The target is a bacterial JAB1/MPN/MOV34 metalloenzyme domain-containing protein, possibly just one domain of it.

Target sequence: MRGRIEVDAQQPPIPVPTAVLNEVFAHAREAEPEECCGLITGADDAPYRHVVRCRNDMTLWHQRDPAAHPRDGRDGFYMNELDYLRAEDEAAARGERVTCVYHSHVEAGAYFSEMDQDFAGQPLFPFPDAHHLVVSVVGGKVVDQAIFRRDEQSGRFVGRLVAHGRS

Starting nanobody, numbered sequentially along the chain: QVQLVESGGGLVQPGGSLRLSCAASGFIVSRKQMNWYRQVPGQGLEWVTSIFRNGRLSYADSVKGRFTVSRDNPKSTVSLQMNSLKPEDTGVYYCMAGNALNPATNHWGQGTQVTVSS

Computed backbone of the complex, before any changes:
Amino acid sequence: MRGRIEVDAQQPPIPVPTAVLNEVFAHAREAEPEECCGLITGADDAPYRHVVRCRNDMTLWHQRDPAAHPRDGRDGFYMNELDYLRAEDEAAARGERVTCVYHSHVEAGAYFSEMDQDFAGQPLFPFPDAHHLVVSVVGGKVVDQAIFRRDEQSGRFVGRLVAHGRS
Amino acid sequence: QVQLVESGGGLVQPGGSLRLSCAASGFIVSRKQMNWYRQVPGQGLEWVTSIFRNGRLSYADSVKGRFTVSRDNPKSTVSLQMNSLKPEDTGVYYCMAGNALNPATNHWGQGTQVTVSS
């Protein structure tokens, strides 16, 4: 039985510019009580450069077909297609790519659930090399964040602490 | 109107080759993730390969080194070159446009039969 993945505190933290984190945190707070989702774009020398907020359409799909989508936006996300296609196009125009997919957990920790792992690890996932930033919002405040990366050798996700870097 | 039409299937002996084609209309093929699946008797639907919007390629372990996916943007086609075919490769091969983020908007072709048999 596969469980959720927590941060491995023995791994070195990943630096992320403060401006990028603050934008993600603002999005996560503004989306409450729903999860937020979006993308970060960058290049090899600066992988976390631009945040693109995406609409979370999960509540819409839940209302439309609750049998196929039993979760709503409070405990899942469904990233709006036009928003992420725009993000990819804008990144390419800057010589960048999608480097990170982010979402929030509301009233829950910054872990990588079995569901997150299945979603990110499937062959159809369009950003197979992207990192995954999870932001925990509890009581209207961002209380934790973690980045989950696929280890190339094992294929398993490993959770790492986030360090606030220079903008 | 999105439409995907597969062709190029047939009967081939083990060790032979086939080239499948997927003709796409109603969208710009380079702007979508394009995928091949197969329905193998007794095994259900199996992902075979993807070509991503950025051109990156990905293959199932069972076909890696034998199959090559490619895209011809001016002709609006995706091709699957299948070499060193085995009886286990027998199935109906489907072209699919879409990805994991928006499964409700995935588009499937009708399929083309590949039979690998003595």

All structures and binding effects here are computed, not measured.

## Step 1: N99T and T105A

The nanobody takes N99T and T105A in CDR3, and ranks far worse than the starting design. Like the asparagine before it, T99 hydrogen bonds to target Y84 and rests against P126. Position 105 only grazes the target with either side chain, and binder L101 even gains contact with target F125. These contacts don't explain the drop, and the pair is set aside.

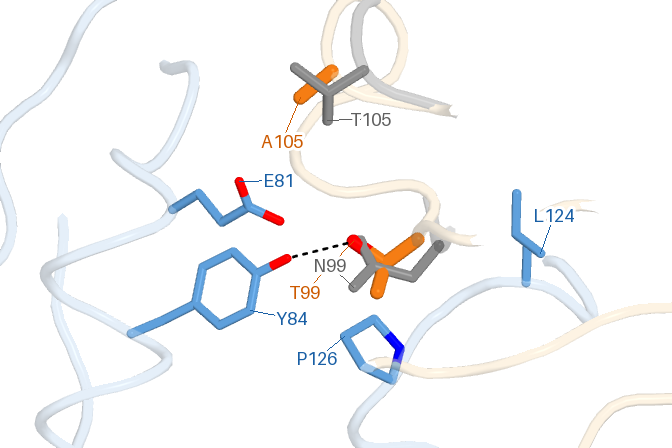
N99T and T105A near target E81, Y84, L124 and P126, with old side chains gray, new ones orange and target residues blue. These views use one predicted model apiece and draw its polar contacts as dashes; the text goes by what most predictions agree on, which may be fewer bonds.

## Step 2: A100V

With A100V in CDR3, the design is less likely to bind, by the model. Alanine sits against target Q122 and L124 and makes a backbone-to-backbone hydrogen bond with L124. Valine also reaches F119 and F125, but that bond disappears, and binder N102 loses its hold on target Y78 and the M79 backbone. The branched side chain probably nudges the loop out of position, so alanine stays.

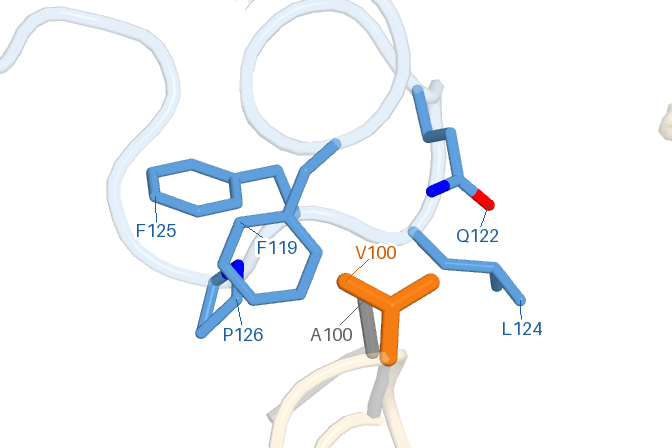
A100V beside target F119, Q122, L124 and F125.

## Step 3: F52K and R53W

The CDR2 mutations F52K and R53W are strongly disfavored by the calculation. In the starting design, F52 lies against target P126 and P128, while R53 forms salt bridges with E88 and D89. The variant cannot be placed reliably, so its contacts are unknown. Putting a charge against prolines could hurt, as could removing one from an acidic patch. Neither mutation is kept.

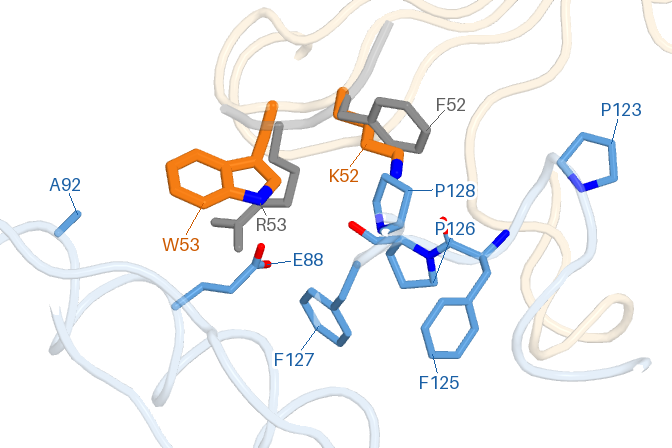
F52K and R53W laid onto the earlier design's pose, near target E88, P126 and P128.

## Step 4: S50E and R56Y

Combining S50E and R56Y, also in CDR2, ranks far worse. S50 lies at the edge of target P123 and L124, and R56 covers P128 while pairing with D129. The model finds no convincing arrangement for the variant. Glutamate may be too large and polar for its nonpolar surroundings, and tyrosine cannot make the salt bridge, but the effects can't be separated. The starting design stands.

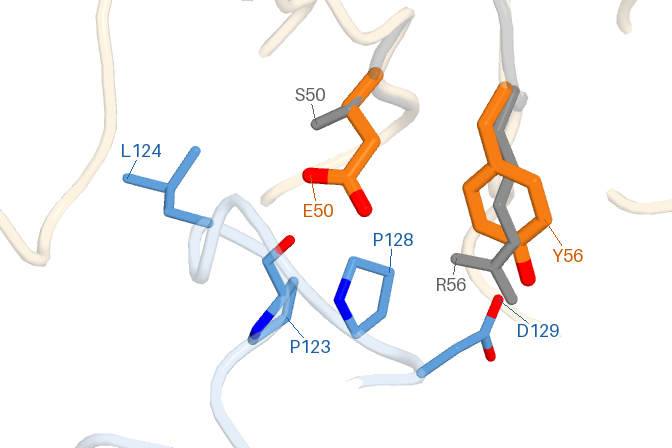
S50E and R56Y overlaid on the earlier pose, with target P123, L124, P128 and D129.

## Step 5: Q33M

Q33M in CDR1 makes the nanobody more likely to bind, by the model. Glutamine hydrogen bonds to the backbone of target L124. Methionine gives that up and nestles against L124 and P126, while binder L101 gains contact with target M79. A flexible, nonpolar side chain seems to suit this leucine and proline surface better than an amide does. This becomes the best design so far.

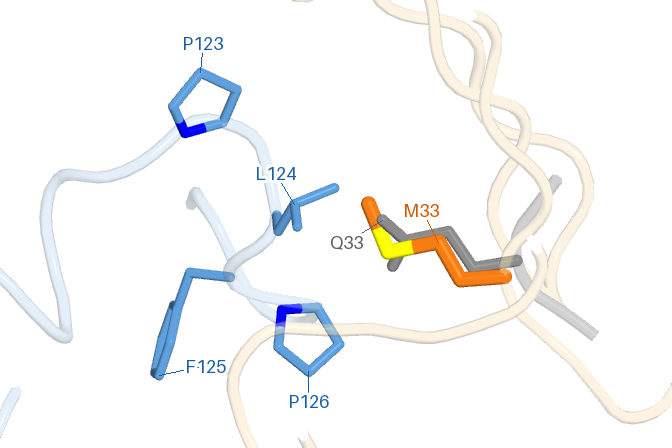
Q33M next to target P123, L124, F125 and P126.

## Step 6: N102L and A104V

Adding N102L and A104V to CDR3 ranks far worse than Q33M alone. In the best design so far, N102 hydrogen bonds to target Y78, Y84 and the M79 backbone, and A104 tucks against W61 and Y78. No dependable pose emerges for the variant. Leucine has no polar side chain to offer, and valine may crowd the aromatic rings. Either could be responsible, and both are dropped.

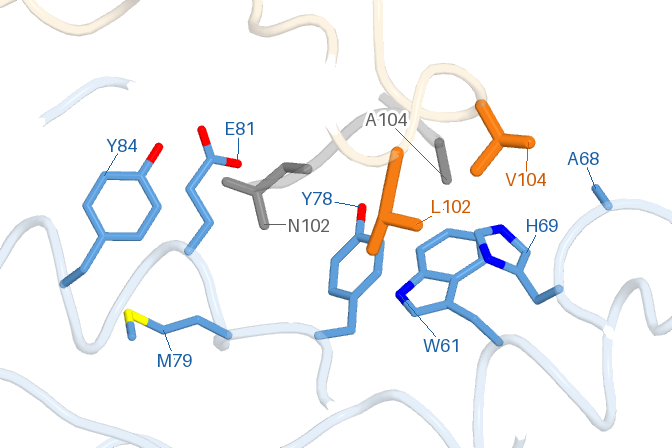
N102L and A104V placed on the earlier pose, near target W61, Y78, M79 and Y84.

## Step 7: A104P

The calculation strongly disfavors A104P. Proline still touches target W61 and Y78, but the backbone hydrogen bond that alanine makes to Y78 is gone, and binder L101 lets go of target M79. Proline lacks a backbone NH and restricts the chain's shape, so it may disturb how CDR3 settles here. Alanine is retained.

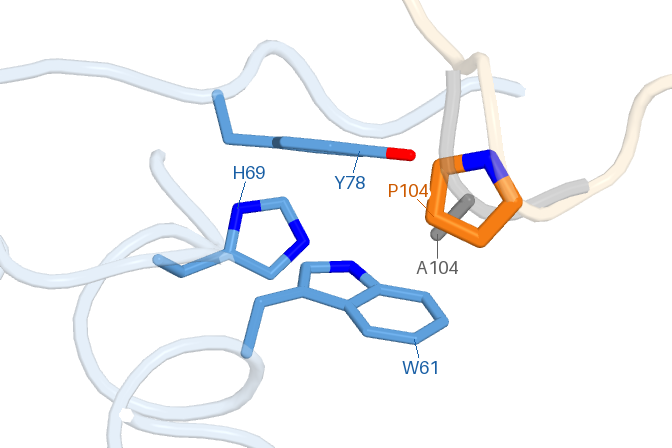
A104P beside target W61, H69 and Y78.

## Step 8: N99T and T105A with M33

N99T and T105A are tried again, now alongside M33, and the design ranks better. T99 preserves the hydrogen bond to target Y84 and the contact with P126. A105 settles against target E81, which threonine only brushed.

The neighbors adjust too. Binder L101 gains a backbone-to-backbone hydrogen bond with target M79 and contact with F125, and binder R53 bonds to the backbone of target L85. Binder N102 gives up its contact with target E81 and its bond to Y84.

The only sequence difference from step 1 is M33, so the pair's predicted effect depends on its background. Perhaps methionine supports a slightly different seating of CDR3. Neither mutation can be credited alone, and both join the best design so far.

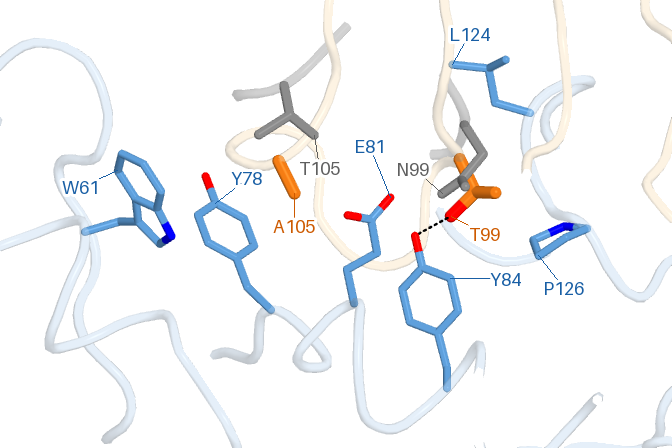
N99T and T105A among target W61, Y78, E81, Y84 and P126.

## Step 9: R31L and R56H

With R31L in CDR1 and R56H in CDR2, the nanobody is much less likely to bind, by the model. R31 only skims target L85 and D89, whereas R56 lies on P128 and forms a salt bridge with D129. The variant's placement is uncertain. Histidine is shorter and mostly neutral, so losing the salt bridge is a plausible cause, as in step 4, though R31L also removes a charge near an acidic residue. Both arginines stay.

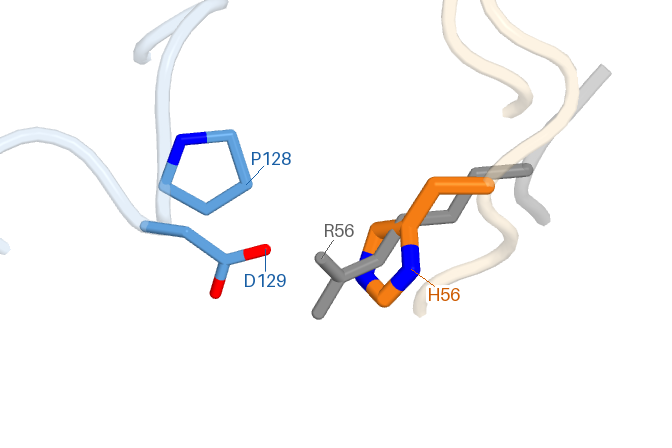
R56H near target P128 and D129.

## Step 10: K32Y and L101V

K32Y in CDR1 together with L101V in CDR3 ranks far worse. K32 forms a salt bridge with target E81, and binder L101 fills a hydrophobic pocket lined by target M79, Y84, F119, F125, P126 and F127. The model cannot position the variant with confidence. Tyrosine removes the charge and the shorter valine probably underfills the pocket, so either might account for the result. The pair is discarded.

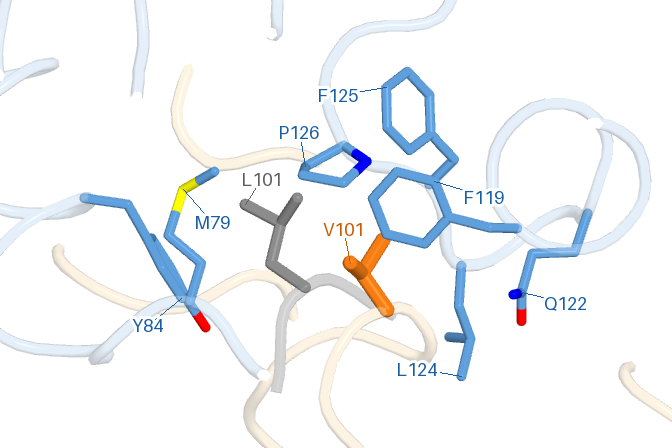
L101V laid onto the earlier pose, among target M79, Y84, F119, F125 and P126.

## Step 11: R53F and N102L

R53F in CDR2 and N102L in CDR3 are heavily disfavored by the calculation. R53 bridges to target E88 and D89 and bonds to the L85 backbone, while N102 bonds to the backbone of target M79. The variant yields no trustworthy pose, and neither new side chain could make those polar interactions. This echoes steps 3 and 6, although neither position is isolated. The best design so far is unchanged.

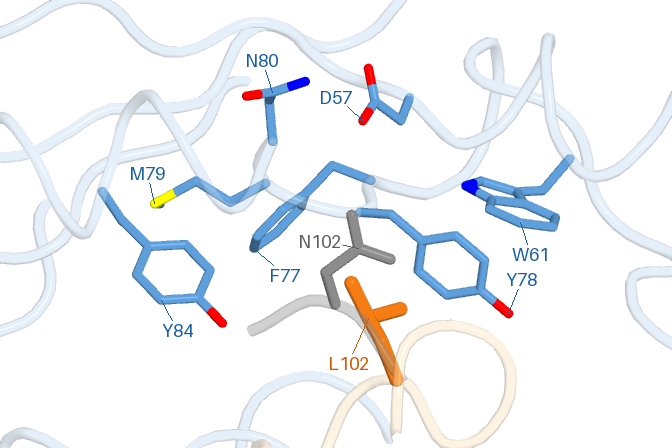
N102L superimposed on the earlier pose, near target W61, Y78, M79 and Y84.

## Step 12: G98L

On its own, G98L in CDR3 ranks far worse. Glycine makes only glancing contact with target L124, and the leucine variant has no well-defined placement. There may be no room for a large side chain, or the loop may need a backbone shape that glycine adopts easily. G98 remains.

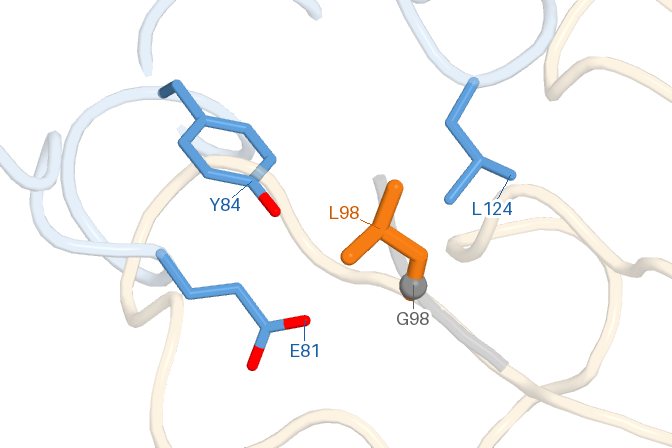
G98L set onto the earlier pose, with target E81, Y84 and L124.

## Step 13: S50Y

S50Y in CDR2 leaves the design far less likely to bind, by the model. Serine just reaches target P123 and L124, and with tyrosine the predicted complex becomes unreliable. Since the variant carrying glutamate here also fared badly, limited space is a reasonable guess. Light contact need not mean there is a cavity to fill, and serine is kept.

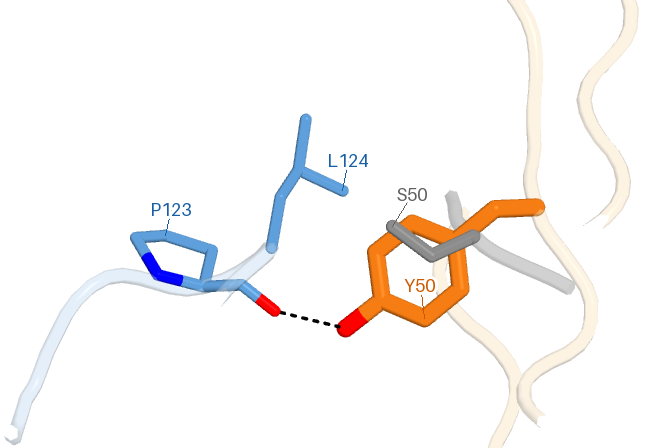
S50Y beside target P123 and L124.

## Step 14: M33Q and A105V

Reverting CDR1 with M33Q while adding A105V to CDR3 ranks far worse. Glutamine recovers its bond to the backbone of target L124 but loses methionine's packing on L124 and P126. Valine touches target W61 instead of E81. Binder L101 and N102 no longer pack against target M79, and L101 loses its backbone bond there.

Hydrogen bonds return from binder N102 to target Y84 and from binder A104 to target Y78, evidently without compensating. The result fits a dependence on M33, though valine may contribute. Neither mutation is carried forward.

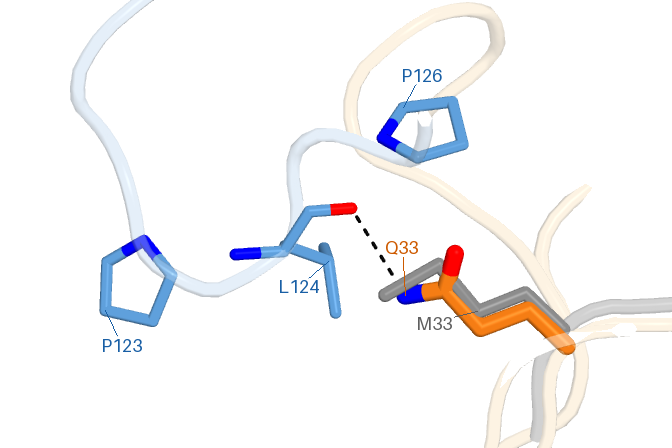
M33Q next to target P123, L124 and P126.

## Step 15: F52M and L101F

The calculation disfavors F52M in CDR2 combined with L101F in CDR3. M52 keeps contact with target P128 but loses P126. Binder F101 retains leucine's contacts and reaches the target's own V101, while binder A100 picks up target F119. However, binder N102 loses its bond and packing with target M79, and binder A104 leaves target Y78. The larger ring may displace the rest of the loop, or the lost proline contact may matter more. Both mutations are dropped.

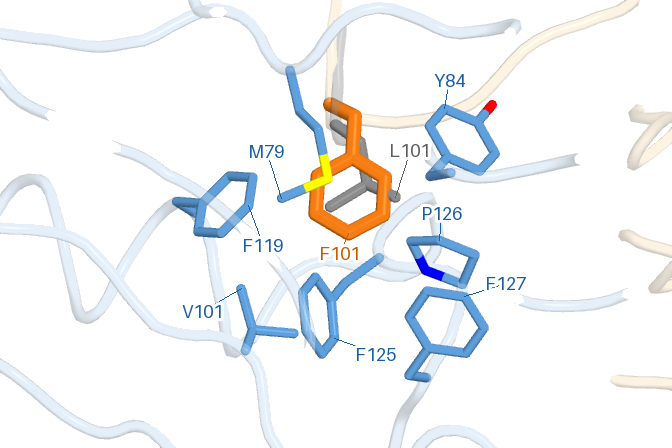
L101F among target M79, Y84, V101, F119, F125, P126 and F127.

## The resulting design

The best design overall comes from step 8 and carries Q33M, N99T and T105A. It ranks far better than the start, and its interface is predicted with confidence.

Final sequence: QVQLVESGGGLVQPGGSLRLSCAASGFIVSRKMMNWYRQVPGQGLEWVTSIFRNGRLSYADSVKGRFTVSRDNPKSTVSLQMNSLKPEDTGVYYCMAGTALNPAANHWGQGTQVTVSS

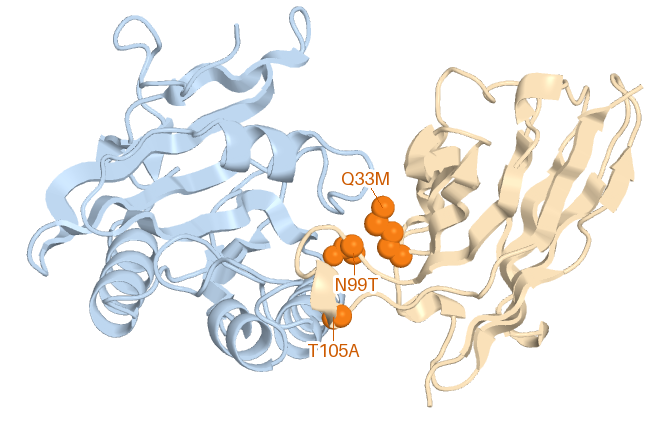
The whole final complex, with the target pale blue, the binder pale orange and the side chains that differ from the start as orange spheres.

## What the target wants from a binder

The predictions favor nonpolar cover for the target loop from P123 to P128. Binder M33, N35, Y37 and M96 surround target L124, while binder W47 and F52 meet the prolines. In CDR3, leucine at 101 suits the hydrophobic pocket, and the backbones of A100 and L101 bond to target L124 and M79. Polar T99 and N102 bond to target Y84 and the M79 backbone, while binder P103, A104 and A105 sit against the surface formed by target W61, Y78 and E81. T99 and A105 are favored together only with M33 present.

Around this core, the model favors positive side chains: binder K32 for target E81, R53 for E88 and D89, and R56 for D129. That evidence is less direct, because each was only replaced alongside another mutation, as were F52, L101 and N102.

The clearest things to avoid are bulk at binder positions 50, 98 and 100 and proline at 104. Extra contact is not favored when it comes with a looser hold of CDR3 on target Y78 and M79.